# A nanobody against a CipC-like protein, swap by swap

The surface this nanobody covers is mostly helical, with a short connecting loop, and mixes nonpolar side chains with charged ones. It belongs to a CipC-like antibiotic response protein from Agaricomycetidae, and the sequence shown may be just one domain.

Target: MGWFSHDSDEAKAHSEVTGETPHKAKLSHELIAAGASYEAAKAYEKHREANGHFENHAKAKEFLAGATGLFVDRLVETKGLNMIDKEKAKHHAQEQAEKSLSKQGYY

Starting nanobody: QVQLVETGGGLVQPGGSLRLSCTASGFTSDIIFMTWYRQAPGKQRELVAVIDVDSGKANYTDSVRGRFTISRDNTKNMVYLQMNSLKPEDTAVYYCNVNFGDSWGQGTQVTVSS

A model of the two together, with the target as the first chain:
């Protein structure tokens, strides 16, 4: 007679602690976003130095969104982090890059 | 140093198509992204399309999305820009570039006019 179920609260808690959990995935999102943000900001600065100011803020935002997306994709692929929610990481990376460039007066 | 040569520009009617090519030579091992930029008369140079040379993933500016396609060959030293449904607003000198500004080509003129 079994007094513990295989689907018990204890088994679910153990799985969350030992598996690839939301906590580990969240940390990976933040690391990917920080790296992609840094690289995208550098690409933005290179573009500005070579080509001057963007026509308008929408064009600048479009450039930055494209660059952050590509750097997130590359980091995910080279680090083998296929479990990462890439769209969430791209959103965070773009926000971080925009904030950083604004502080420097580039955005 | 990377050398870039653009070819394929020319005169085309509105609604027509054109395919640009860019060949990279020299120290190409550090190329991560290859891009197409364009500069219309009296305007700033603007990004058109970018491709990750390893994965083939691409992105586009909104004004060309769905009309232009960037691609690369197996050697990763050539990229193409297939331009369909061309409009007079696409008239510009088109430049190939690596890594968002590290090296530039000489440009190739595209003129869309009836």
């Amino acid at each position: 007679m079994g007094w513990f179920s295989h689907d018990s609260d204890e088994a679910k808690a153990h799985s969350e602690v030992t598996g690839e959990t939301p906590h580990k995935a969240k940390l990976s999102h933040e690391l990917i976003a920080a790296g992609a943000s840094y690289e995208a900001a550098k690409a933005y600065e290179k573009h500005r130095e070579a080509n001057g100011h963007f026509e308008n803020h929408a064009k600048a935002k479009e450039f930055l969104a494209g660059a952050t997306g590509l750097f997130v994709d590359r980091l995910v692929e080279t680090k083998g982090l296929n479990m990462i929610d890439k769209e969430k990481a791209k959103h965070h990376a773009q926000e971080q890059a925009e904030k950083s460039l604004s502080k420097q007066g580039y955005y | 140093q990377v050398q870039l040569v653009e070819t394929g520009g020319g005169l085309v009617q509105p609604g027509g198509s054109l395919r640009l090519s860019c060949t990279a030579s020299g120290f190409t091992s550090d190329i991560i992204f290859m891009t197409w930029y364009r500069q219309a008369p009296g305007k700033q140079r603007e990004l058109v399309a970018v491709i990750d040379v390893d994965s083939g993933k691409a992105n586009y500016t909104d004004s060309v999305r769905g009309r232009f396609t960037i691609s690369r060959d197996n050697t990763k030293n050539m990229v193409y820009l297939q331009m369909n449904s061309l409009k007079p607003e696409d008239t510009a000198v088109y430049y190939c570039n690596v890594n968002f500004g590290d090296s530039w080509g000489q440009g190739t003129q595209v003129t869309v006019s009836s």

All structures and changes in binding described here come from computation, and none has been measured. Residues are numbered sequentially along each chain, without an antibody numbering scheme. Each variant is built from and compared with the reference, the best design so far. The swaps fall in the nanobody's three variable loops, CDR1 to CDR3.

## The loops and the helical face

What happens when the starting nanobody takes K57N in CDR2 and D102W in CDR3?

Prediction: The modelled interaction gets weaker. In the reference, binder Lys57 lies against target Asp73 and forms a salt bridge with Glu77, while binder Asp102 pairs with target Lys46. Neutral asparagine and tryptophan cannot keep those charge pairs, a plausible cost, although the variant's pose is too uncertain to show its contacts.

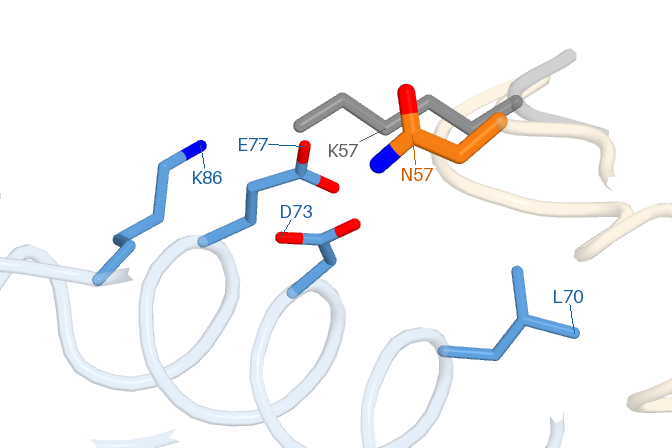
K57N overlaid on the reference pose near target Leu70, Asp73, Glu77 and Lys86, with the old side chain gray, the new one orange and target residues blue. The close-ups each come from a single predicted structure, whose polar contacts are dashed; only those that persist from model to model count as bonds in the text.

How does D52T in CDR2 fare alongside F100L in CDR3?

Prediction: The pair is expected to impair binding. Binder Asp52 has a salt bridge to target Arg74, and binder Phe100 rests on target Ala43 and Phe63. Threonine drops the charge and leucine offers less nonpolar surface. No reliable pose emerges, and either swap could be responsible.

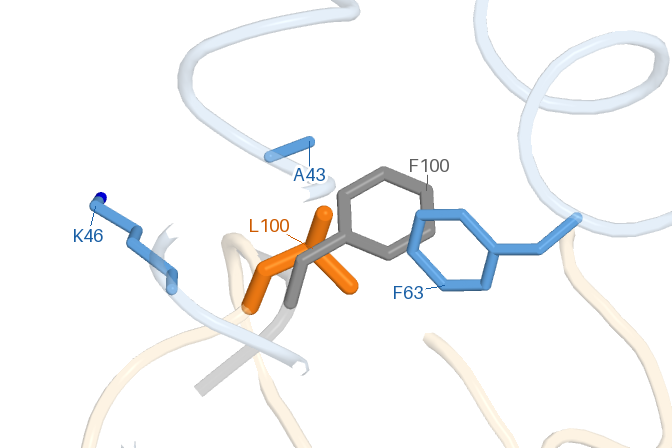
F100L on the reference pose, with target Ala43, Lys46 and Phe63.

What follows from F33W in CDR1 with N59T in CDR2?

Prediction: The effect on binding is computed to be negative. Binder Phe33 sits against target Leu70 and Phe71, whereas binder Asn59 only grazes target Gly66 and Leu70. Tryptophan's larger ring system may fit poorly here, but the model cannot place this variant with confidence.

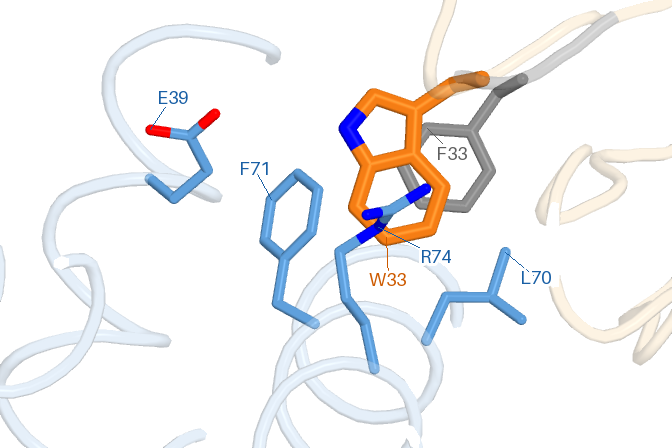
F33W beside target Glu39, Leu70, Phe71 and Arg74.

What do N99G and D102H, both in CDR3, do together?

Prediction: They weaken the modelled interaction. Binder Asn99 has only a glancing contact with target Lys46, the salt-bridge partner of binder Asp102. Histidine removes the negative charge and glycine may loosen the loop. Both are possible explanations, since the new contacts are unresolved.

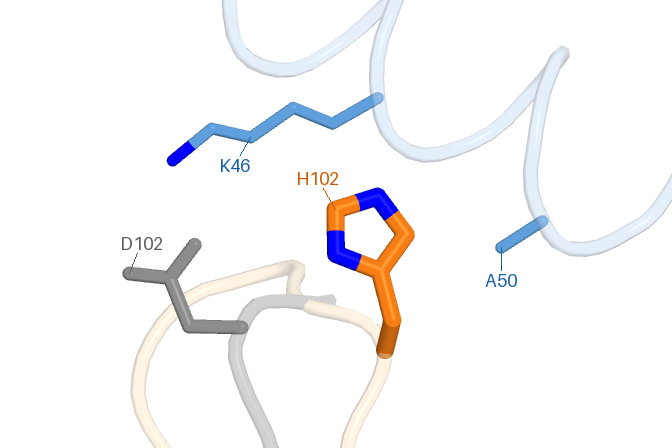
D102H superimposed on the reference pose near target Lys46 and Ala50.

What if F100L is paired with D52Q?

Prediction: Binding is predicted to suffer, and the pose is uncertain. Glutamine can hydrogen bond but lacks the charge that binder Asp52 presents to target Arg74. Leucine again replaces the ring lying on target Ala43 and Phe63, making it a shared suspect, though it is never tested alone.

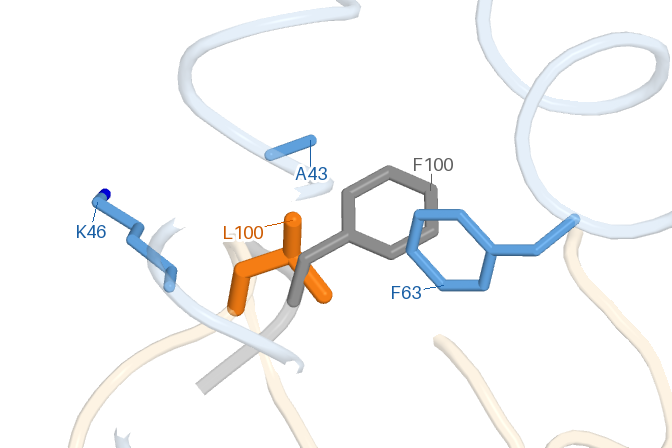
F100L set into the reference pose among target Ala43, Lys46 and Phe63.

## CDR3 and the patch around target Phe63

Where do F100W and D102E take the design?

Prediction: The modelled interaction gets stronger. Binder Trp100 keeps phenylalanine's contacts with target Ala43 and Phe63 and extends to Lys46, Ala67, Leu70 and Phe71. Binder Glu102 preserves the salt bridge to target Lys46 and also lies against that side chain. A broad ring on a largely nonpolar patch and an acid with longer reach may both help. This variant becomes the reference.

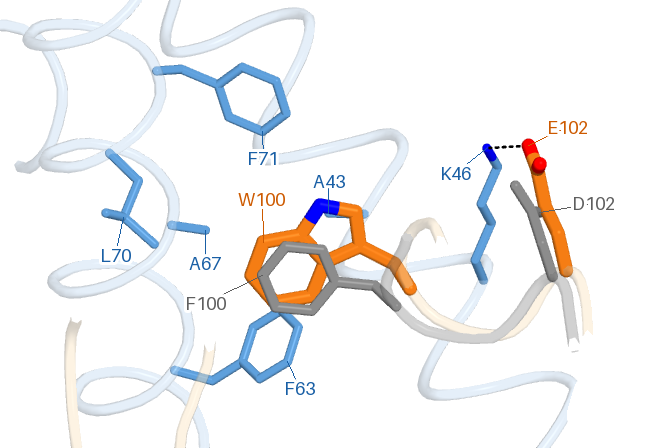
F100W and D102E with target Ala43, Lys46, Phe63, Ala67, Leu70 and Phe71.

How does that reference respond to N99E and W100H?

Prediction: A large negative effect is computed. Histidine is smaller and more polar than binder Trp100, so it probably covers the patch around target Phe63 poorly. Glutamate adds a charge where binder Asn99 just brushes target Lys46, but without a dependable pose there is no evidence of a new salt bridge.

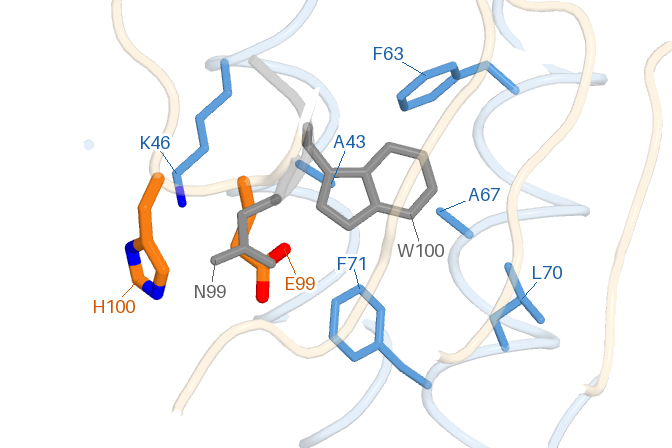
W100H and N99E overlaid on the reference pose, facing target Ala43, Lys46, Phe63, Ala67, Leu70 and Phe71.

What comes of I32V in CDR1 combined with W100G?

Prediction: Modelled binding becomes much weaker, with no trustworthy placement. Valine trims binder Ile32, which leans on target Arg74. Glycine removes the whole side chain of binder Trp100, which spans the patch from target Ala43 to Phe71, so it is the likelier cause.

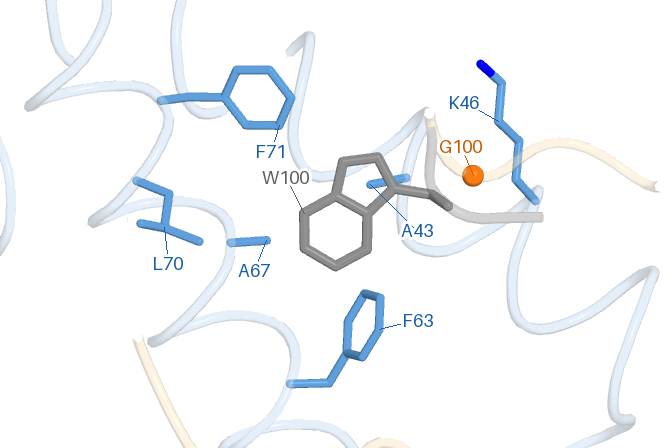
W100G on the reference pose, with target Ala43, Lys46, Phe63, Ala67, Leu70 and Phe71.

## CDR2 and the helix bearing target Arg74

What is the effect of D52T together with A58M, both in CDR2?

Prediction: These swaps are predicted to improve binding, and both carry forward into the new reference. Binder Thr52 gives up aspartate's salt bridge to target Arg74 and instead nestles against Leu70 and Arg74. Binder Asp54 keeps its own bridge to that arginine and now packs against it too, while binder Ser55 meets target Glu77. Binder Ile32 loses its packing on the arginine, and Met58, like the alanine before it, hardly reaches target Leu70.

The contacts suggest that close fit can stand in for a charge pair at position 52. The earlier D52T variant may have been held back by F100L, though its background also differed.

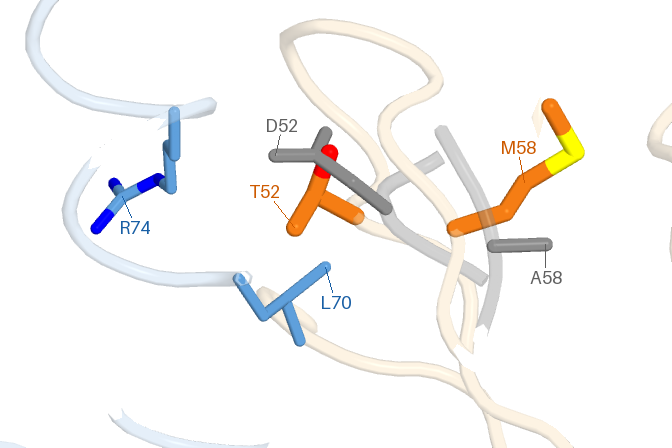
D52T and A58M next to target Leu70 and Arg74.

What happens with D54Y and N59F in the same loop?

Prediction: The modelled interaction weakens sharply. Tyrosine cannot reproduce the salt bridge from binder Asp54 to target Arg74. Phenylalanine adds bulk where binder Asn59 lies against target Gly66, close to the helix backbone. Lost charge and crowding are both plausible, but the pose is too doubtful to decide.

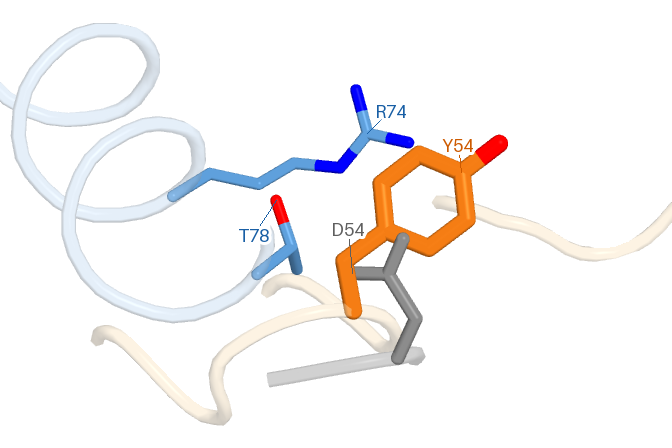
D54Y laid onto the reference pose by target Arg74 and Thr78.

How do S55T and K57G play out?

Prediction: Their computed effect is negative. Binder Thr55 retains serine's contact with target Glu77 and adds one with Arg74. Binder Gly57, however, merely skims target Leu70, giving up lysine's packing on Asp73 and Glu77 and its salt bridge to the latter. That loss probably outweighs what threonine adds.

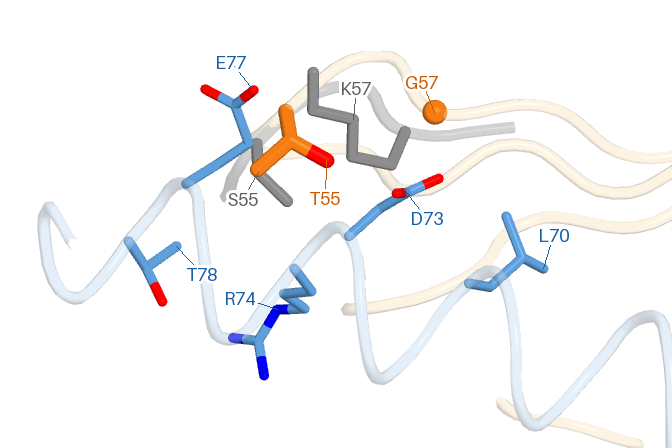
S55T and K57G along target Leu70, Asp73, Arg74, Glu77 and Thr78.

## The loops around target Leu70

What do N99E and W100H do in a reference that now carries Thr52 and Met58?

Prediction: Once more, they are expected to impair binding severely. Binder Trp100 here touches target Ala43, Lys46, Phe63 and Leu70, and binder Asn99 remains at the fringe of target Lys46. The variant again has no convincing pose, so the altered CDR2 does not appear to compensate for this pair.

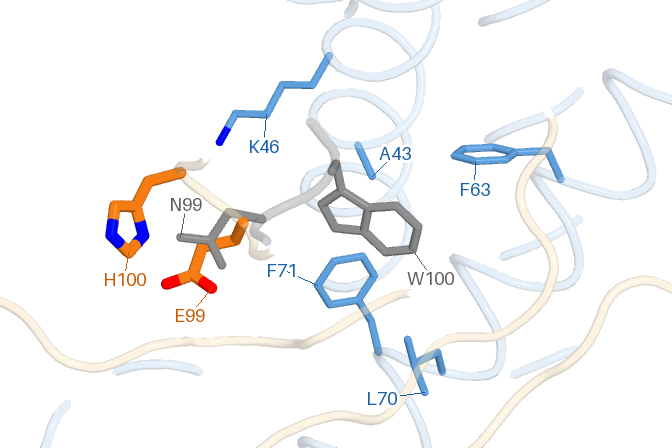
W100H and N99E superimposed on the reference pose near target Ala43, Lys46, Phe63, Leu70 and Phe71.

What about K57T with W100F?

Prediction: Predicted binding falls steeply. Threonine is too short and lacks the charge to replace binder Lys57 at target Glu77, and phenylalanine restores the smaller starting ring at the patch around target Phe63. The new contacts cannot be read reliably, but two parts of the interface may be losing their grip at once.

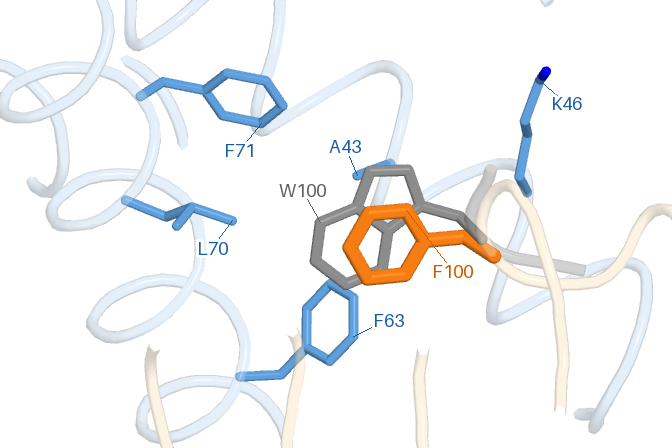
W100F with target Ala43, Lys46, Phe63, Leu70 and Phe71.

What results from I32P in CDR1 and T52S in CDR2?

Prediction: The modelled interaction is far weaker. Binder Pro32 grazes target Arg74 much as isoleucine does, but Ser52 holds no steady contact where threonine meets target Leu70 and Arg74. Binder Asp54 loses its packing on the arginine, binder Ser55 and Lys57 lose theirs on target Glu77, and that lysine comes near the like charge of target Lys86. Threonine's methyl group may help seat CDR2, although proline could also disturb the loops.

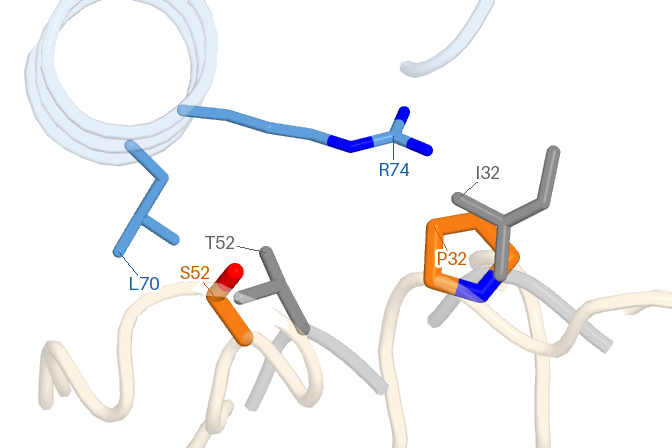
T52S and I32P near target Leu70 and Arg74.

How does the design take S55Q in CDR2 and E102D in CDR3?

Prediction: The computed effect is strongly negative. Glutamine needs more room than binder Ser55 beside target Glu77, and aspartate shortens the reach of binder Glu102 toward target Lys46. Aspartate does form that salt bridge in the starting design, so with no settled pose the contacts leave the size of the drop unexplained.

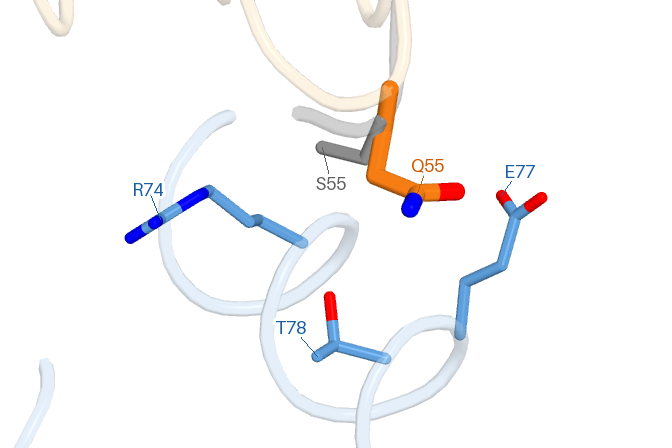
S55Q beside target Arg74, Glu77 and Thr78.

## CDR1 and its neighbouring loops

What do F33Y and M34R bring to CDR1?

Prediction: They strengthen the modelled interaction, and the variant takes over as the reference. Binder Tyr33 keeps phenylalanine's contact with target Leu70, gives up Phe71, and both touches and hydrogen bonds to Glu39. Its hydroxyl suits a spot where nonpolar surface meets an acid. Neither methionine nor arginine at binder position 34 contacts the target steadily, so tyrosine is the clearer explanation, though an indirect role for arginine remains possible. Elsewhere, binder Ile32 regains target Arg74, and binder Trp100 trades target Lys46 for Ala67.

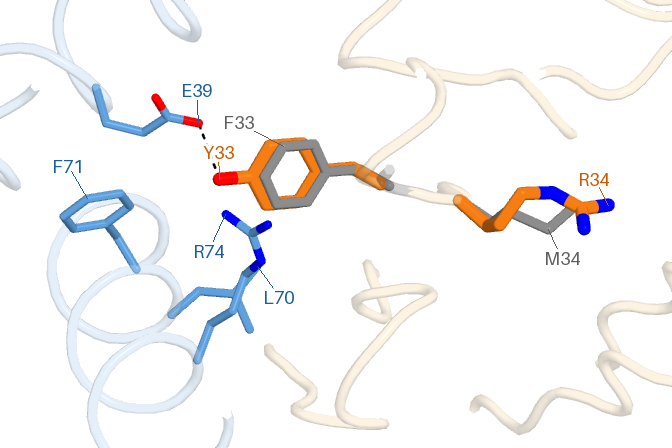
F33Y and M34R with target Glu39, Leu70, Phe71 and Arg74.

What is the result of W100N and G101F in CDR3?

Prediction: Binding is predicted to be greatly impaired. Small, polar asparagine is a poor chemical match for target Ala43, Phe63, Ala67 and Leu70, which binder Trp100 covers. Phenylalanine puts a ring next door, where binder Gly101 scarcely meets target Ala50, but the uncertain pose gives no sign that it can substitute.

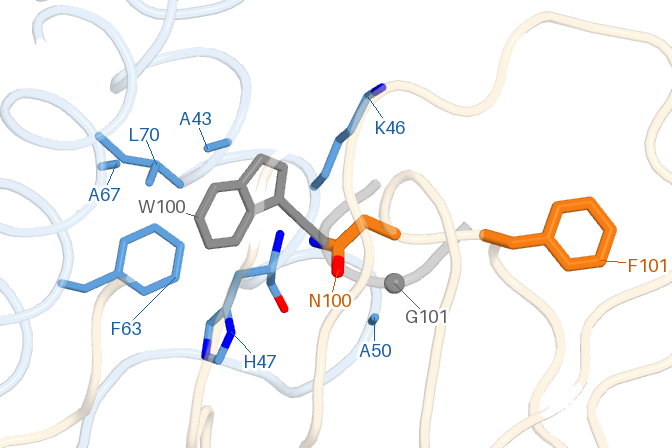
W100N and G101F overlaid on the reference pose, with target Ala43, Lys46, His47, Ala50, Phe63, Ala67 and Leu70.

How do Y33T in CDR1 and D54E in CDR2 compare with the reference?

Prediction: The modelled interaction gets much weaker, and its geometry is unclear. Threonine has a hydroxyl but probably cannot span target Glu39 and Leu70 as binder Tyr33 does. Glutamate keeps the charge of binder Asp54, yet its extra length may spoil the fit against target Arg74.

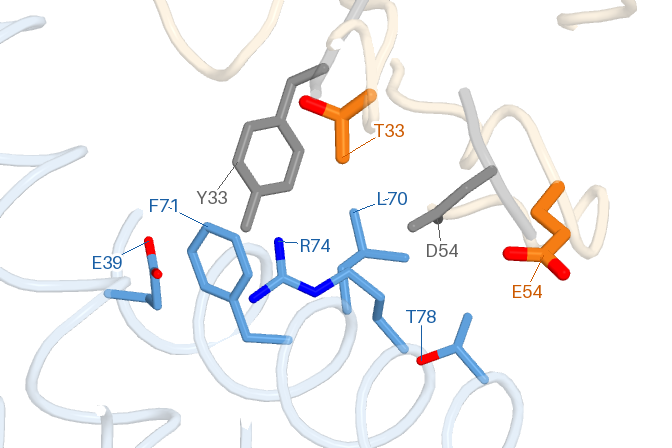
Y33T and D54E near target Glu39, Leu70, Phe71, Arg74 and Thr78.

## The whole interface

The best design carries F33Y, M34R, D52T, A58M, F100W and D102E. It is predicted to bind far better than the start, with moderate confidence in the modelled interface.

Final nanobody: QVQLVETGGGLVQPGGSLRLSCTASGFTSDIIYRTWYRQAPGKQRELVAVITVDSGKMNYTDSVRGRFTISRDNTKNMVYLQMNSLKPEDTAVYYCNVNWGESWGQGTQVTVSS

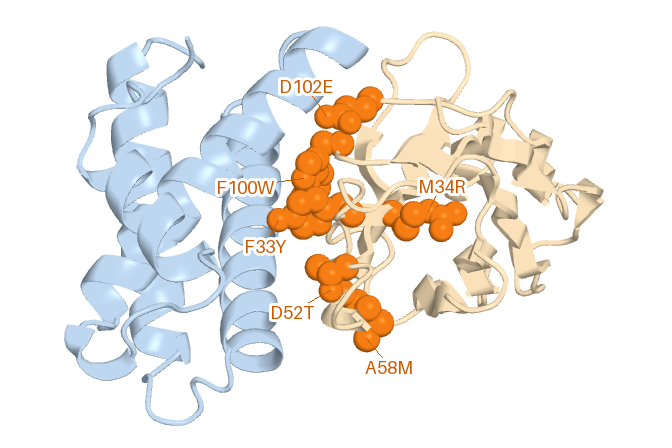
The final complex, with the target pale blue, the binder pale orange and the side chains that differ from the start as orange spheres.

What does this target want from a binder?

Because the swaps come in pairs, each preference is an inference. The predictions favor tryptophan at binder position 100, covering target Ala43, Phe63, Ala67 and Leu70, and tyrosine at 33, linking target Leu70 with Glu39. At binder position 52 they favor a compact threonine against target Leu70 and Arg74. Around these sit complementary charges: binder Asp54 with target Arg74, binder Lys57 with target Glu77, and binder Glu102 with target Lys46.

The framework also carries the modelled interface, though it is never varied. Binder Tyr37 hydrogen bonds to target His47, binder Gln44 and Arg45 hold the region from target Ala50 to His53, binder Glu46 pairs with target Lys59, and binder Leu47 rests on target Phe63.

The predictions argue against smaller or more polar side chains at binder position 100, against threonine or tryptophan at 33, and against removing the charges at 54, 57 and 102. More tentatively, they favor keeping positions 55 and 59 small, where the binder lies close to the target's helix.